Side-chain changes at a nanobody's interface with an NADPH-dependent FMN reductase

The surface covered by the starting nanobody was the exposed face of a helix on an NADPH-dependent FMN reductase from the Terrabacteria group, along with a neighbouring turn and strand and part of the N-terminal tail. All structures and outcomes here were model predictions, so experiments might show different effects on binding.

Target sequence: MGLYRPQATGKEHPVAEVVTLAGSLSARSRSTAVLGYVREQLAARDVAVRHIALQGLPAEDVLYARADATPIRDAIRQIELADALVVATPIYKAAYSGALKAFLDLLPQRILERKVVLPIATGGSPHHLLAIDYALKPVLSALGAQHVLSGVYLLDAHIQLGEDGRADFEPLSLARLDASLDALAAALPLARAALA

Starting nanobody: QVQLVESGGGLVQAGGSLRLSCAASRRIFEGNVMAWFRQAPGKEREFVAKITGLYGITTYGDSVKGRFTISRDNAEYLVYLQMDSLKPEDTAVYYCAAVKAGRVTLSLESSYYWGQGTQVTVSS

Predicted starting complex, target first:
Amino acid sequence: MGLYRPQATGKEHPVAEVVTLAGSLSARSRSTAVLGYVREQLAARDVAVRHIALQGLPAEDVLYARADATPIRDAIRQIELADALVVATPIYKAAYSGALKAFLDLLPQRILERKVVLPIATGGSPHHLLAIDYALKPVLSALGAQHVLSGVYLLDAHIQLGEDGRADFEPLSLARLDASLDALAAALPLARAALA
Amino acid sequence: QVQLVESGGGLVQAGGSLRLSCAASRRIFEGNVMAWFRQAPGKEREFVAKITGLYGITTYGDSVKGRFTISRDNAEYLVYLQMDSLKPEDTAVYYCAAVKAGRVTLSLESSYYWGQGTQVTVSS
Repeated sequence: MGLYRPQATGKEHPVAEVVTLAGSLSARSRSTAVLGYVREQLAARDVAVRHIALQGLPAEDVLYARADATPIRDAIRQIELADALVVATPIYKAAYSGALKAFLDLLPQRILERKVVLPIATGGSPHHLLAIDYALKPVLSALGAQHVLSGVYLLDAHIQLGEDGRADFEPLSLARLDASLDALAAALPLARAALA
Repeated sequence: QVQLVESGGGLVQAGGSLRLSCAASRRIFEGNVMAWFRQAPGKEREFVAKITGLYGITTYGDSVKGRFTISRDNAEYLVYLQMDSLKPEDTAVYYCAAVKAGRVTLSLESSYYWGQGTQVTVSS
């Protein structure tokens, strides 16, 4: 779902486009709910946003590496066209989810080369705060990422899920997430050159 | 069919207040960004305000900040624009809009579903 910055003159300026990628397979996932907040904050900043949830992809297409299946090809195309990727994952066994890895294995080798990447992780233990750095970032680097933001680790206890995909965040955790979104927005182009 | 129906326009004296309403179908309203735009005679359509679907995050055009308030009633699929401290330059046709899913485009009109508009006239 994309937005662009409105113009009083009737001319359109292209806006940065961000893809959010939910690495959880759970219907009620804290990391997925964080992306709901991220998408609305980006929309408020006039950033176009598309969302990919691994839960919504056919499991056999992901697991059997059917990269040419229409749902997988469409997801890859959205990432290819985006200026940035915000990837959120629960921490399982000190690392990102296995479903996320299976999907990332289908991506073209240099797909992230010219993109800004913001990794987000949620977990039950403060001892896993480095899982982004030690488990996820090496995979992002293998996909060609050269502009990876520090990322955000959020404790599960700081995220209270609601019924409608809304979540309530502990204020200091929300402030860290907001600061990461400011860093992301500052790294995005304000207008794409040459679409005029 | 997707419909956005504005109401509440009219004539008001400078310094006065007016509240616009927009009724939308559930399909385009739920979870979606809703917005108000306006177009004065001889001018391009101008952004007024928007509000996000889940967290209700609001954004305003510079010319209306502090005077206008956008809100939504998710149970009734309504969007409001409360306009206070009205000025003659606020005279325009006001349009309710909803972001189209799944498209990024170079055209303002093709990025939104549009209502038919309601006239607001502010006399000095």

Numbering ran sequentially along each chain, with no antibody scheme. At the start, CDR2 supplied most of the contacts. The binder's T52, G53, L54 and Y55 gathered around the target's E40, I57 lay on the helix, and K50 and T59 hydrogen bonded to the target backbone at A43 and A44, respectively. CDR3 touched the tail. Each trial changed the running best, initially this design, and was compared with it.

Trial 1, S107->R/L108->T in CDR3, ranked higher. S107 had only grazed the target's Y4 and E12, whereas the arginine packed against the target's D46. Position 108 gave up its packing on Y4, and the pose shifted. A long, positive side chain beside an aspartate was a plausible gain, though neither change was tested alone. Both were carried forward.

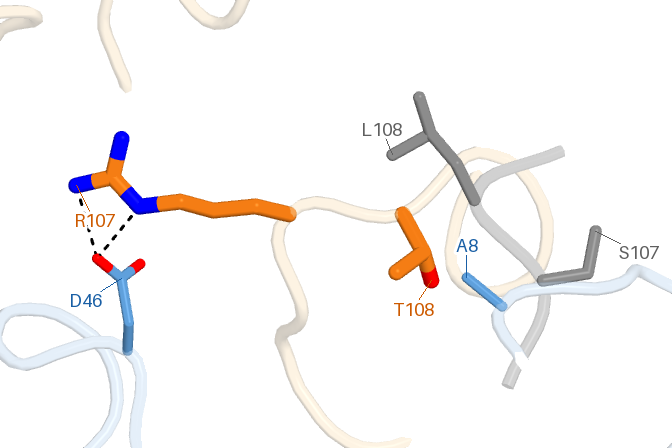
S107->R/L108->T near target A8 and D46, with the old binder laid onto the new pose; in close-ups, old side chains are gray, new ones orange and target residues blue. Here and below, any dashes link polar atoms that lie close in one sampled model; some don't hold up in repeat predictions, and the text doesn't count them.

Trial 2 was I57->A in CDR2, and it came out far behind in the prediction. The isoleucine had rested on the target's E40, Q41 and A44. Alanine only brushed the latter two, and the binder moved. The branched hydrocarbon had probably filled a space against the helix that a methyl group could not.

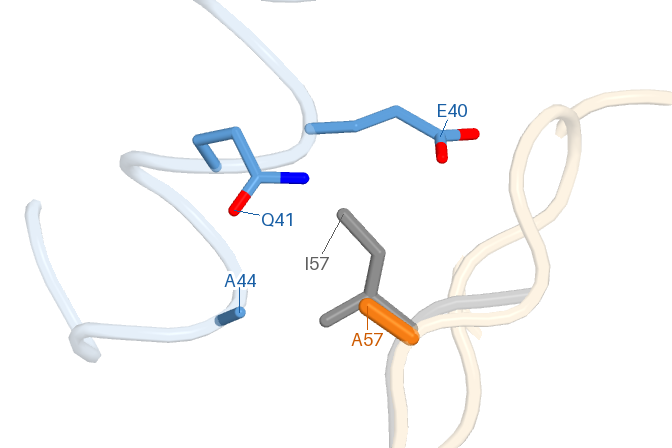
I57->A with target E40, Q41 and A44.

In trial 3, V104->Y/T105->S in CDR3 ranked about level with the running best. V104 had been packing on the target's A48, V49 and R50. In a shifted pose, the tyrosine kept V49 and R50, spread onto P14, V15 and A16, and hydrogen bonded to Q78 and the P14 backbone. Serine at 105 skimmed A48, as threonine had. The wider contact brought no predicted benefit, and the pair was dropped.

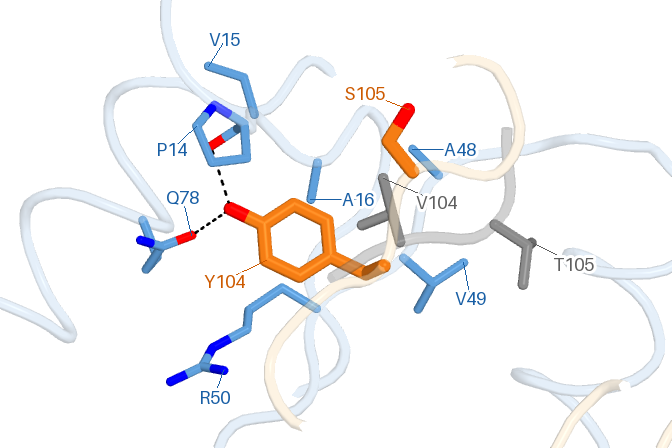
V104->Y/T105->S with target P14, V15, A16, A48, V49, R50 and Q78.

The pair in trial 4, I57->D/R103->Y, ranked far lower. The aspartate hydrogen bonded to the target's Q41, but it replaced nonpolar packing with a negative charge close to E40. In CDR3, position 103 went from faint contact with E12 and H13 to packing on P14. As the pose moved, the binder's L54 reached G36 and V104 paired backbones with V49, while K50 and T59 lost their contacts with A44. Lost packing and charge repulsion at 57 seemed the likeliest causes.

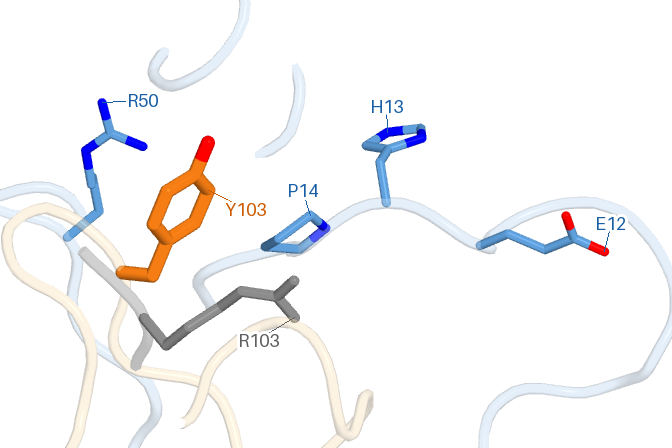
R103->Y with target E12, H13, P14 and R50.

With Y55->W in CDR2, trial 5 fell far behind in the prediction. The tyrosine had packed on the target's Y37, E40 and R166, and hydrogen bonded to the A167 backbone and, through its own backbone, to E40. The tryptophan variant could not be placed reliably on the target. Being aromatic was evidently not enough, perhaps because the site suited the smaller ring and its terminal hydroxyl.

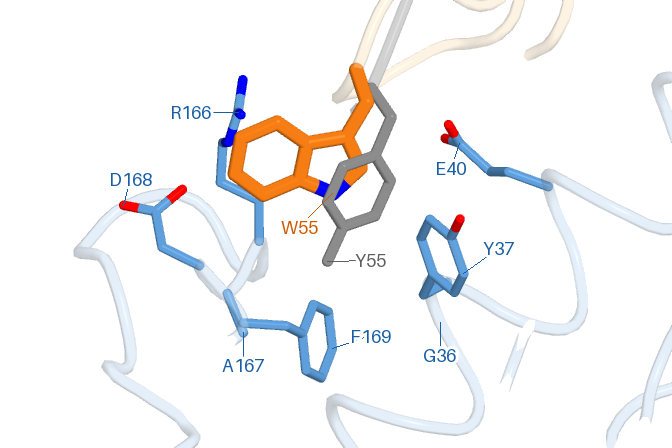
Y55->W laid onto the earlier design's pose, with target G36, Y37, E40 and R166 through F169.

Trial 6 combined I57->R/R107->N and ranked far lower. The changes replaced both the isoleucine on the target helix and the arginine against D46, and no dependable binding pose emerged. An arginine near the target's E40 might have looked attractive on charge alone, but its shape differs greatly from isoleucine's. Either change could have been responsible.

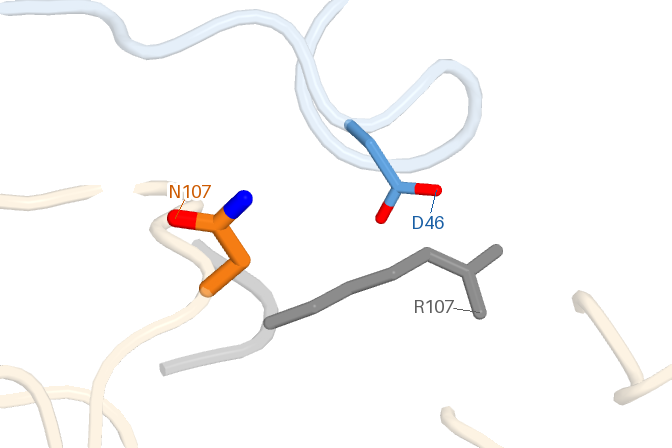
R107->N laid onto the earlier design's pose, with target D46.

T52->Y/Y55->V, in trial 7, also came out far behind. T52 had both packed on the target's E40 and hydrogen bonded to it, and Y55 had bridged the helix and the strand. The variant's position was too uncertain to read new contacts. Valine lacked the reach and hydroxyl of Y55, and a ring at 52 may have crowded the helix, but the effects could not be separated.

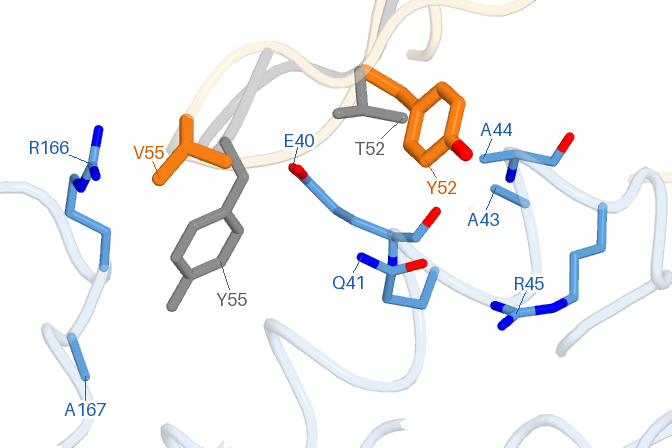
T52->Y/Y55->V laid onto the earlier design's pose, with target E40, Q41, A43, A44, R45, R166 and A167.

Trial 8 tried I57->A/T105->I, which ranked far below the running best. Alanine again barely reached the target's Q41 and A44, position 105 lost its faint contact with A48, and the pose shifted. I57->A alone had produced a large drop, so this said little about 105.

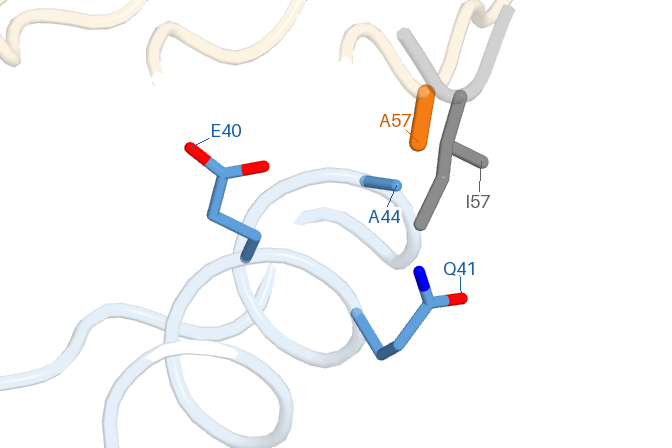
I57->A with target E40, Q41 and A44.

For trial 9, R103->Y/T105->I left the ranking essentially unchanged. Both original residues had been marginal at the interface. After a shift in pose, the tyrosine lay on the target's R50 and the isoleucine grazed V15. The pair was not kept, but its being tolerated supported the inference that position 57 had driven the losses in trials 4 and 8.

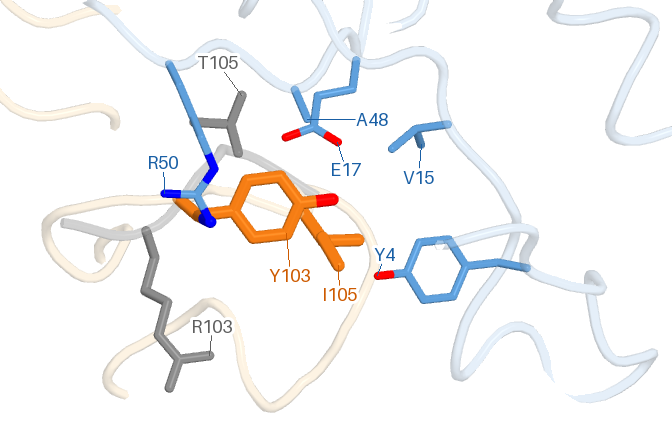
R103->Y/T105->I, the old binder laid onto the new pose, with target Y4, V15, E17, A48 and R50.

Trial 10 made the CDR1 change V33->Y and came out behind in the prediction. Valine had scarcely touched the target's A43, while tyrosine packed on both E40 and A43. However, the pose moved and the binder's K50 stopped packing on A44. The added ring may have disturbed the way CDR2 sat on the helix.

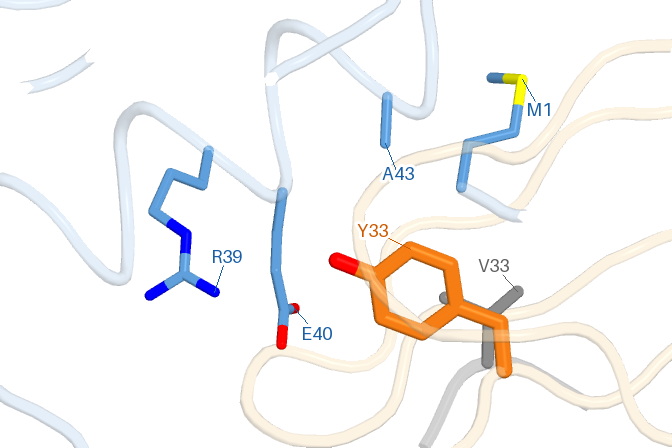
V33->Y with target M1, R39, E40 and A43.

In trial 11, G53->I/L54->F in CDR2 ranked lower. The glycine's backbone hydrogen bond to the target's E40 disappeared, and isoleucine made only glancing contact in the shifted pose. Phenylalanine kept the leucine's backbone hydrogen bonds to E40 and R166, and packed on D164, G165 and R166 where leucine had packed on E40 and D164. The pair may have fitted the loop poorly, though the contacts did not show which change mattered.

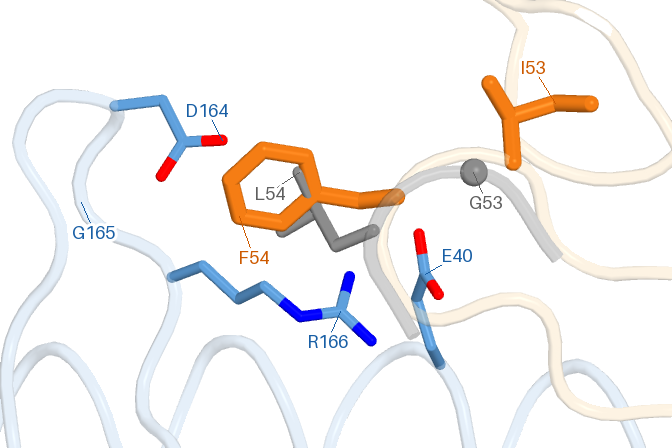
G53->I/L54->F with target E40, D164, G165 and R166.

Trial 12, L106->V in CDR3, came out ahead in the prediction. Leucine had made no consistent contact, and valine only lightly touched the target's E12 through V15. The larger differences lay elsewhere in the shifted pose. The binder's R103 packed on the target's E17 and formed a salt bridge with it, and T52 gained packing on A44, while K50 lost its salt bridge to D46. The smaller side chain may have let CDR3 settle against the target's N-terminal loop. This became the running best.

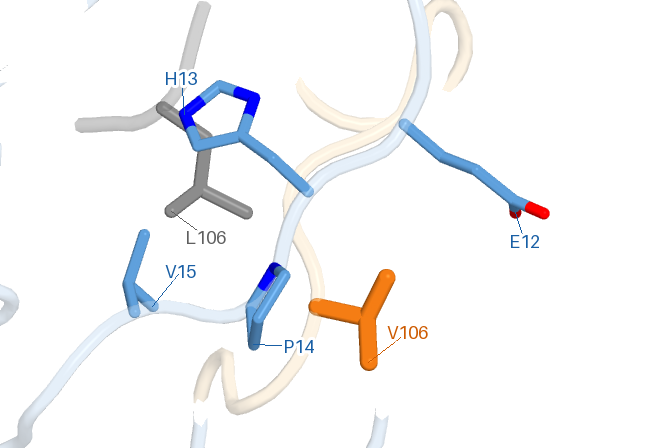
L106->V, the old binder laid onto the new pose, with target E12, H13, P14 and V15.

Trial 13 brought L54->E/R107->S and ranked far lower. By then R107 was packing on the target's H13, V15 and D46, with a salt bridge to D46 and a backbone hydrogen bond to H13. Serine merely grazed E12. The glutamate stayed on E40 but lost the leucine's packing on G165 and R166. The pose shifted and the binder's R103 left E17 and L81, although K50 regained its D46 salt bridge and V104 reached A43. Losing the arginine probably loosened CDR3, and an acid at 54 may have added to the cost.

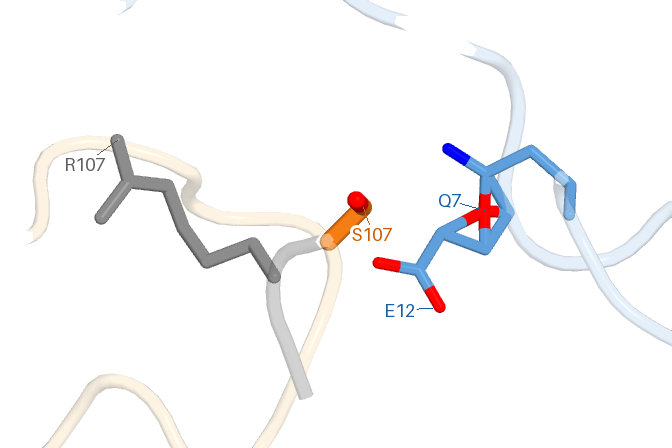
R107->S, the old binder laid onto the new pose, with target Q7 and E12.

Y55->I/T105->I put trial 14 far behind in the prediction. Y55 had still been spanning the target's helix and strand, and T105 had come to share a backbone hydrogen bond with V15. No trustworthy pose was found for the variant. This matched the other Y55 replacements, though T105->I could have contributed now that its position was engaged.

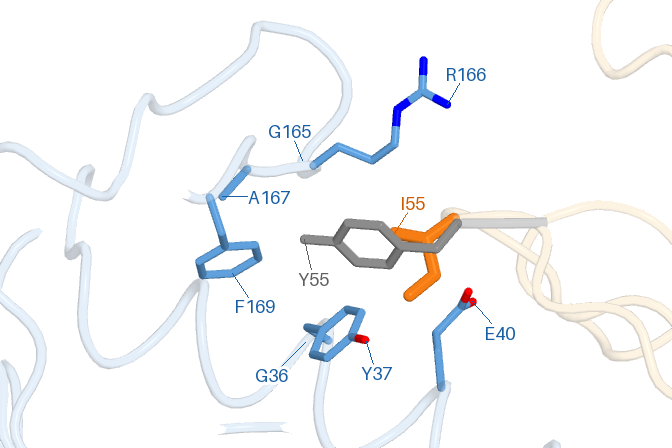
Y55->I laid onto the earlier design's pose, with target G36, Y37, E40, G165, R166, A167 and F169.

Trial 15 tested L54->D alone, and it ranked lower. The aspartate kept the backbone hydrogen bond to the target's E40 and added one to R166. It also lost the packing on G165 and R166 and brought its negative charge close to E40. Repulsion and reduced packing probably outweighed the added bond.

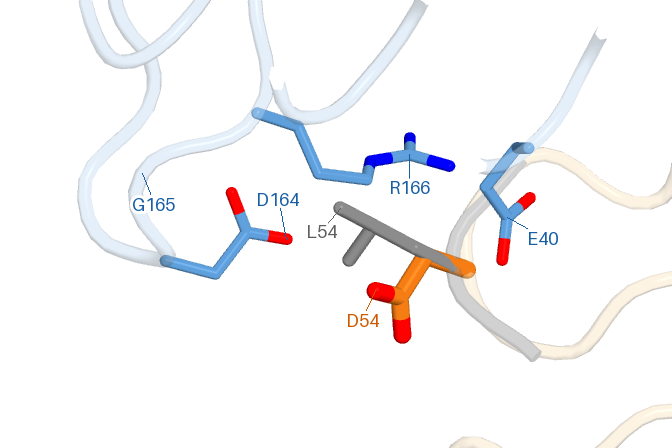
L54->D with target E40, D164, G165 and R166.

In trial 16, G53->P/L54->K came out ahead in the prediction. Proline, which has no backbone NH, traded the glycine's hydrogen bond to the target's E40 for packing on it. Lysine no longer packed on E40 or G165 but still lay on R166, made backbone hydrogen bonds to E40 and R166, and hydrogen bonded to the D164 backbone. A positive charge plausibly suited this acidic neighbourhood, and proline may have stiffened the loop, but neither was tested separately. Both were kept.

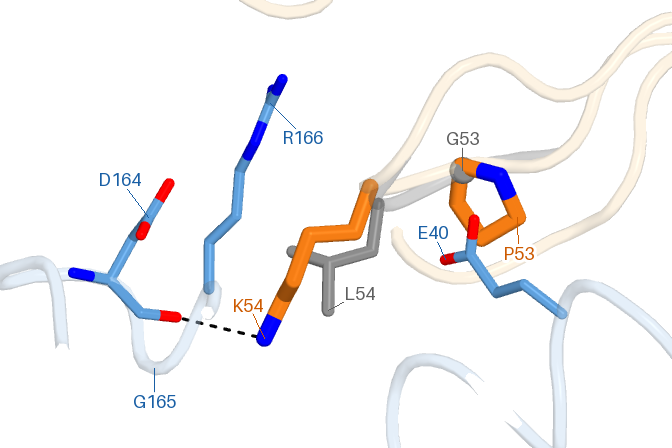
G53->P/L54->K with target E40, D164, G165 and R166.

That design was the overall best. It carried G53->P/L54->K/L106->V/S107->R/L108->T, ranked far higher than the start and had a confidently predicted interface.

Final nanobody: QVQLVESGGGLVQAGGSLRLSCAASRRIFEGNVMAWFRQAPGKEREFVAKITPKYGITTYGDSVKGRFTISRDNAEYLVYLQMDSLKPEDTAVYYCAAVKAGRVTVRTESSYYWGQGTQVTVSS

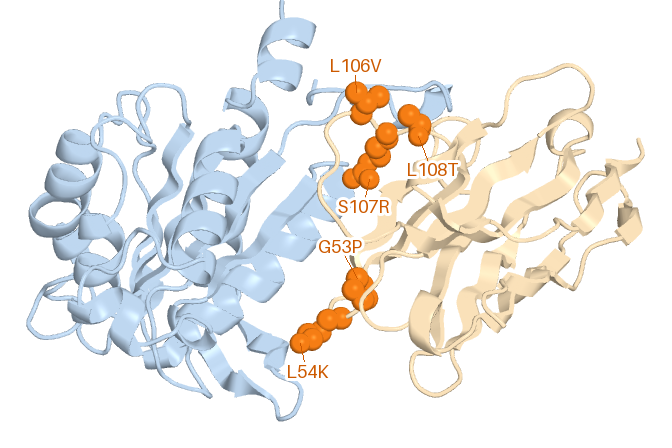
The whole final complex, with the target pale blue, the binder pale orange and side chains that differ from the start as orange spheres.

Taken together, the predictions favored a CDR2 fitted closely around the target's E40 and A44. They favored tyrosine at binder position 55, between helix and strand, and isoleucine's nonpolar bulk at 57, since every variant replacing either fell far behind. T52 hydrogen bonded to E40, and K50 and T59 to the helix backbone, though none was tested alone. At 53 and 54, proline with lysine was preferred.

In CDR3, the predictions favored valine over leucine at 106 and designs with arginine at 107, facing the target's D46. In the final model, R103 paired with E17, while T105 and R107 bonded backbone to backbone with the target's V15 and H13. The predictions argued against acids at 54 or 57 near E40, tyrosine at 33, and the bulky isoleucine and phenylalanine pair at 53 and 54.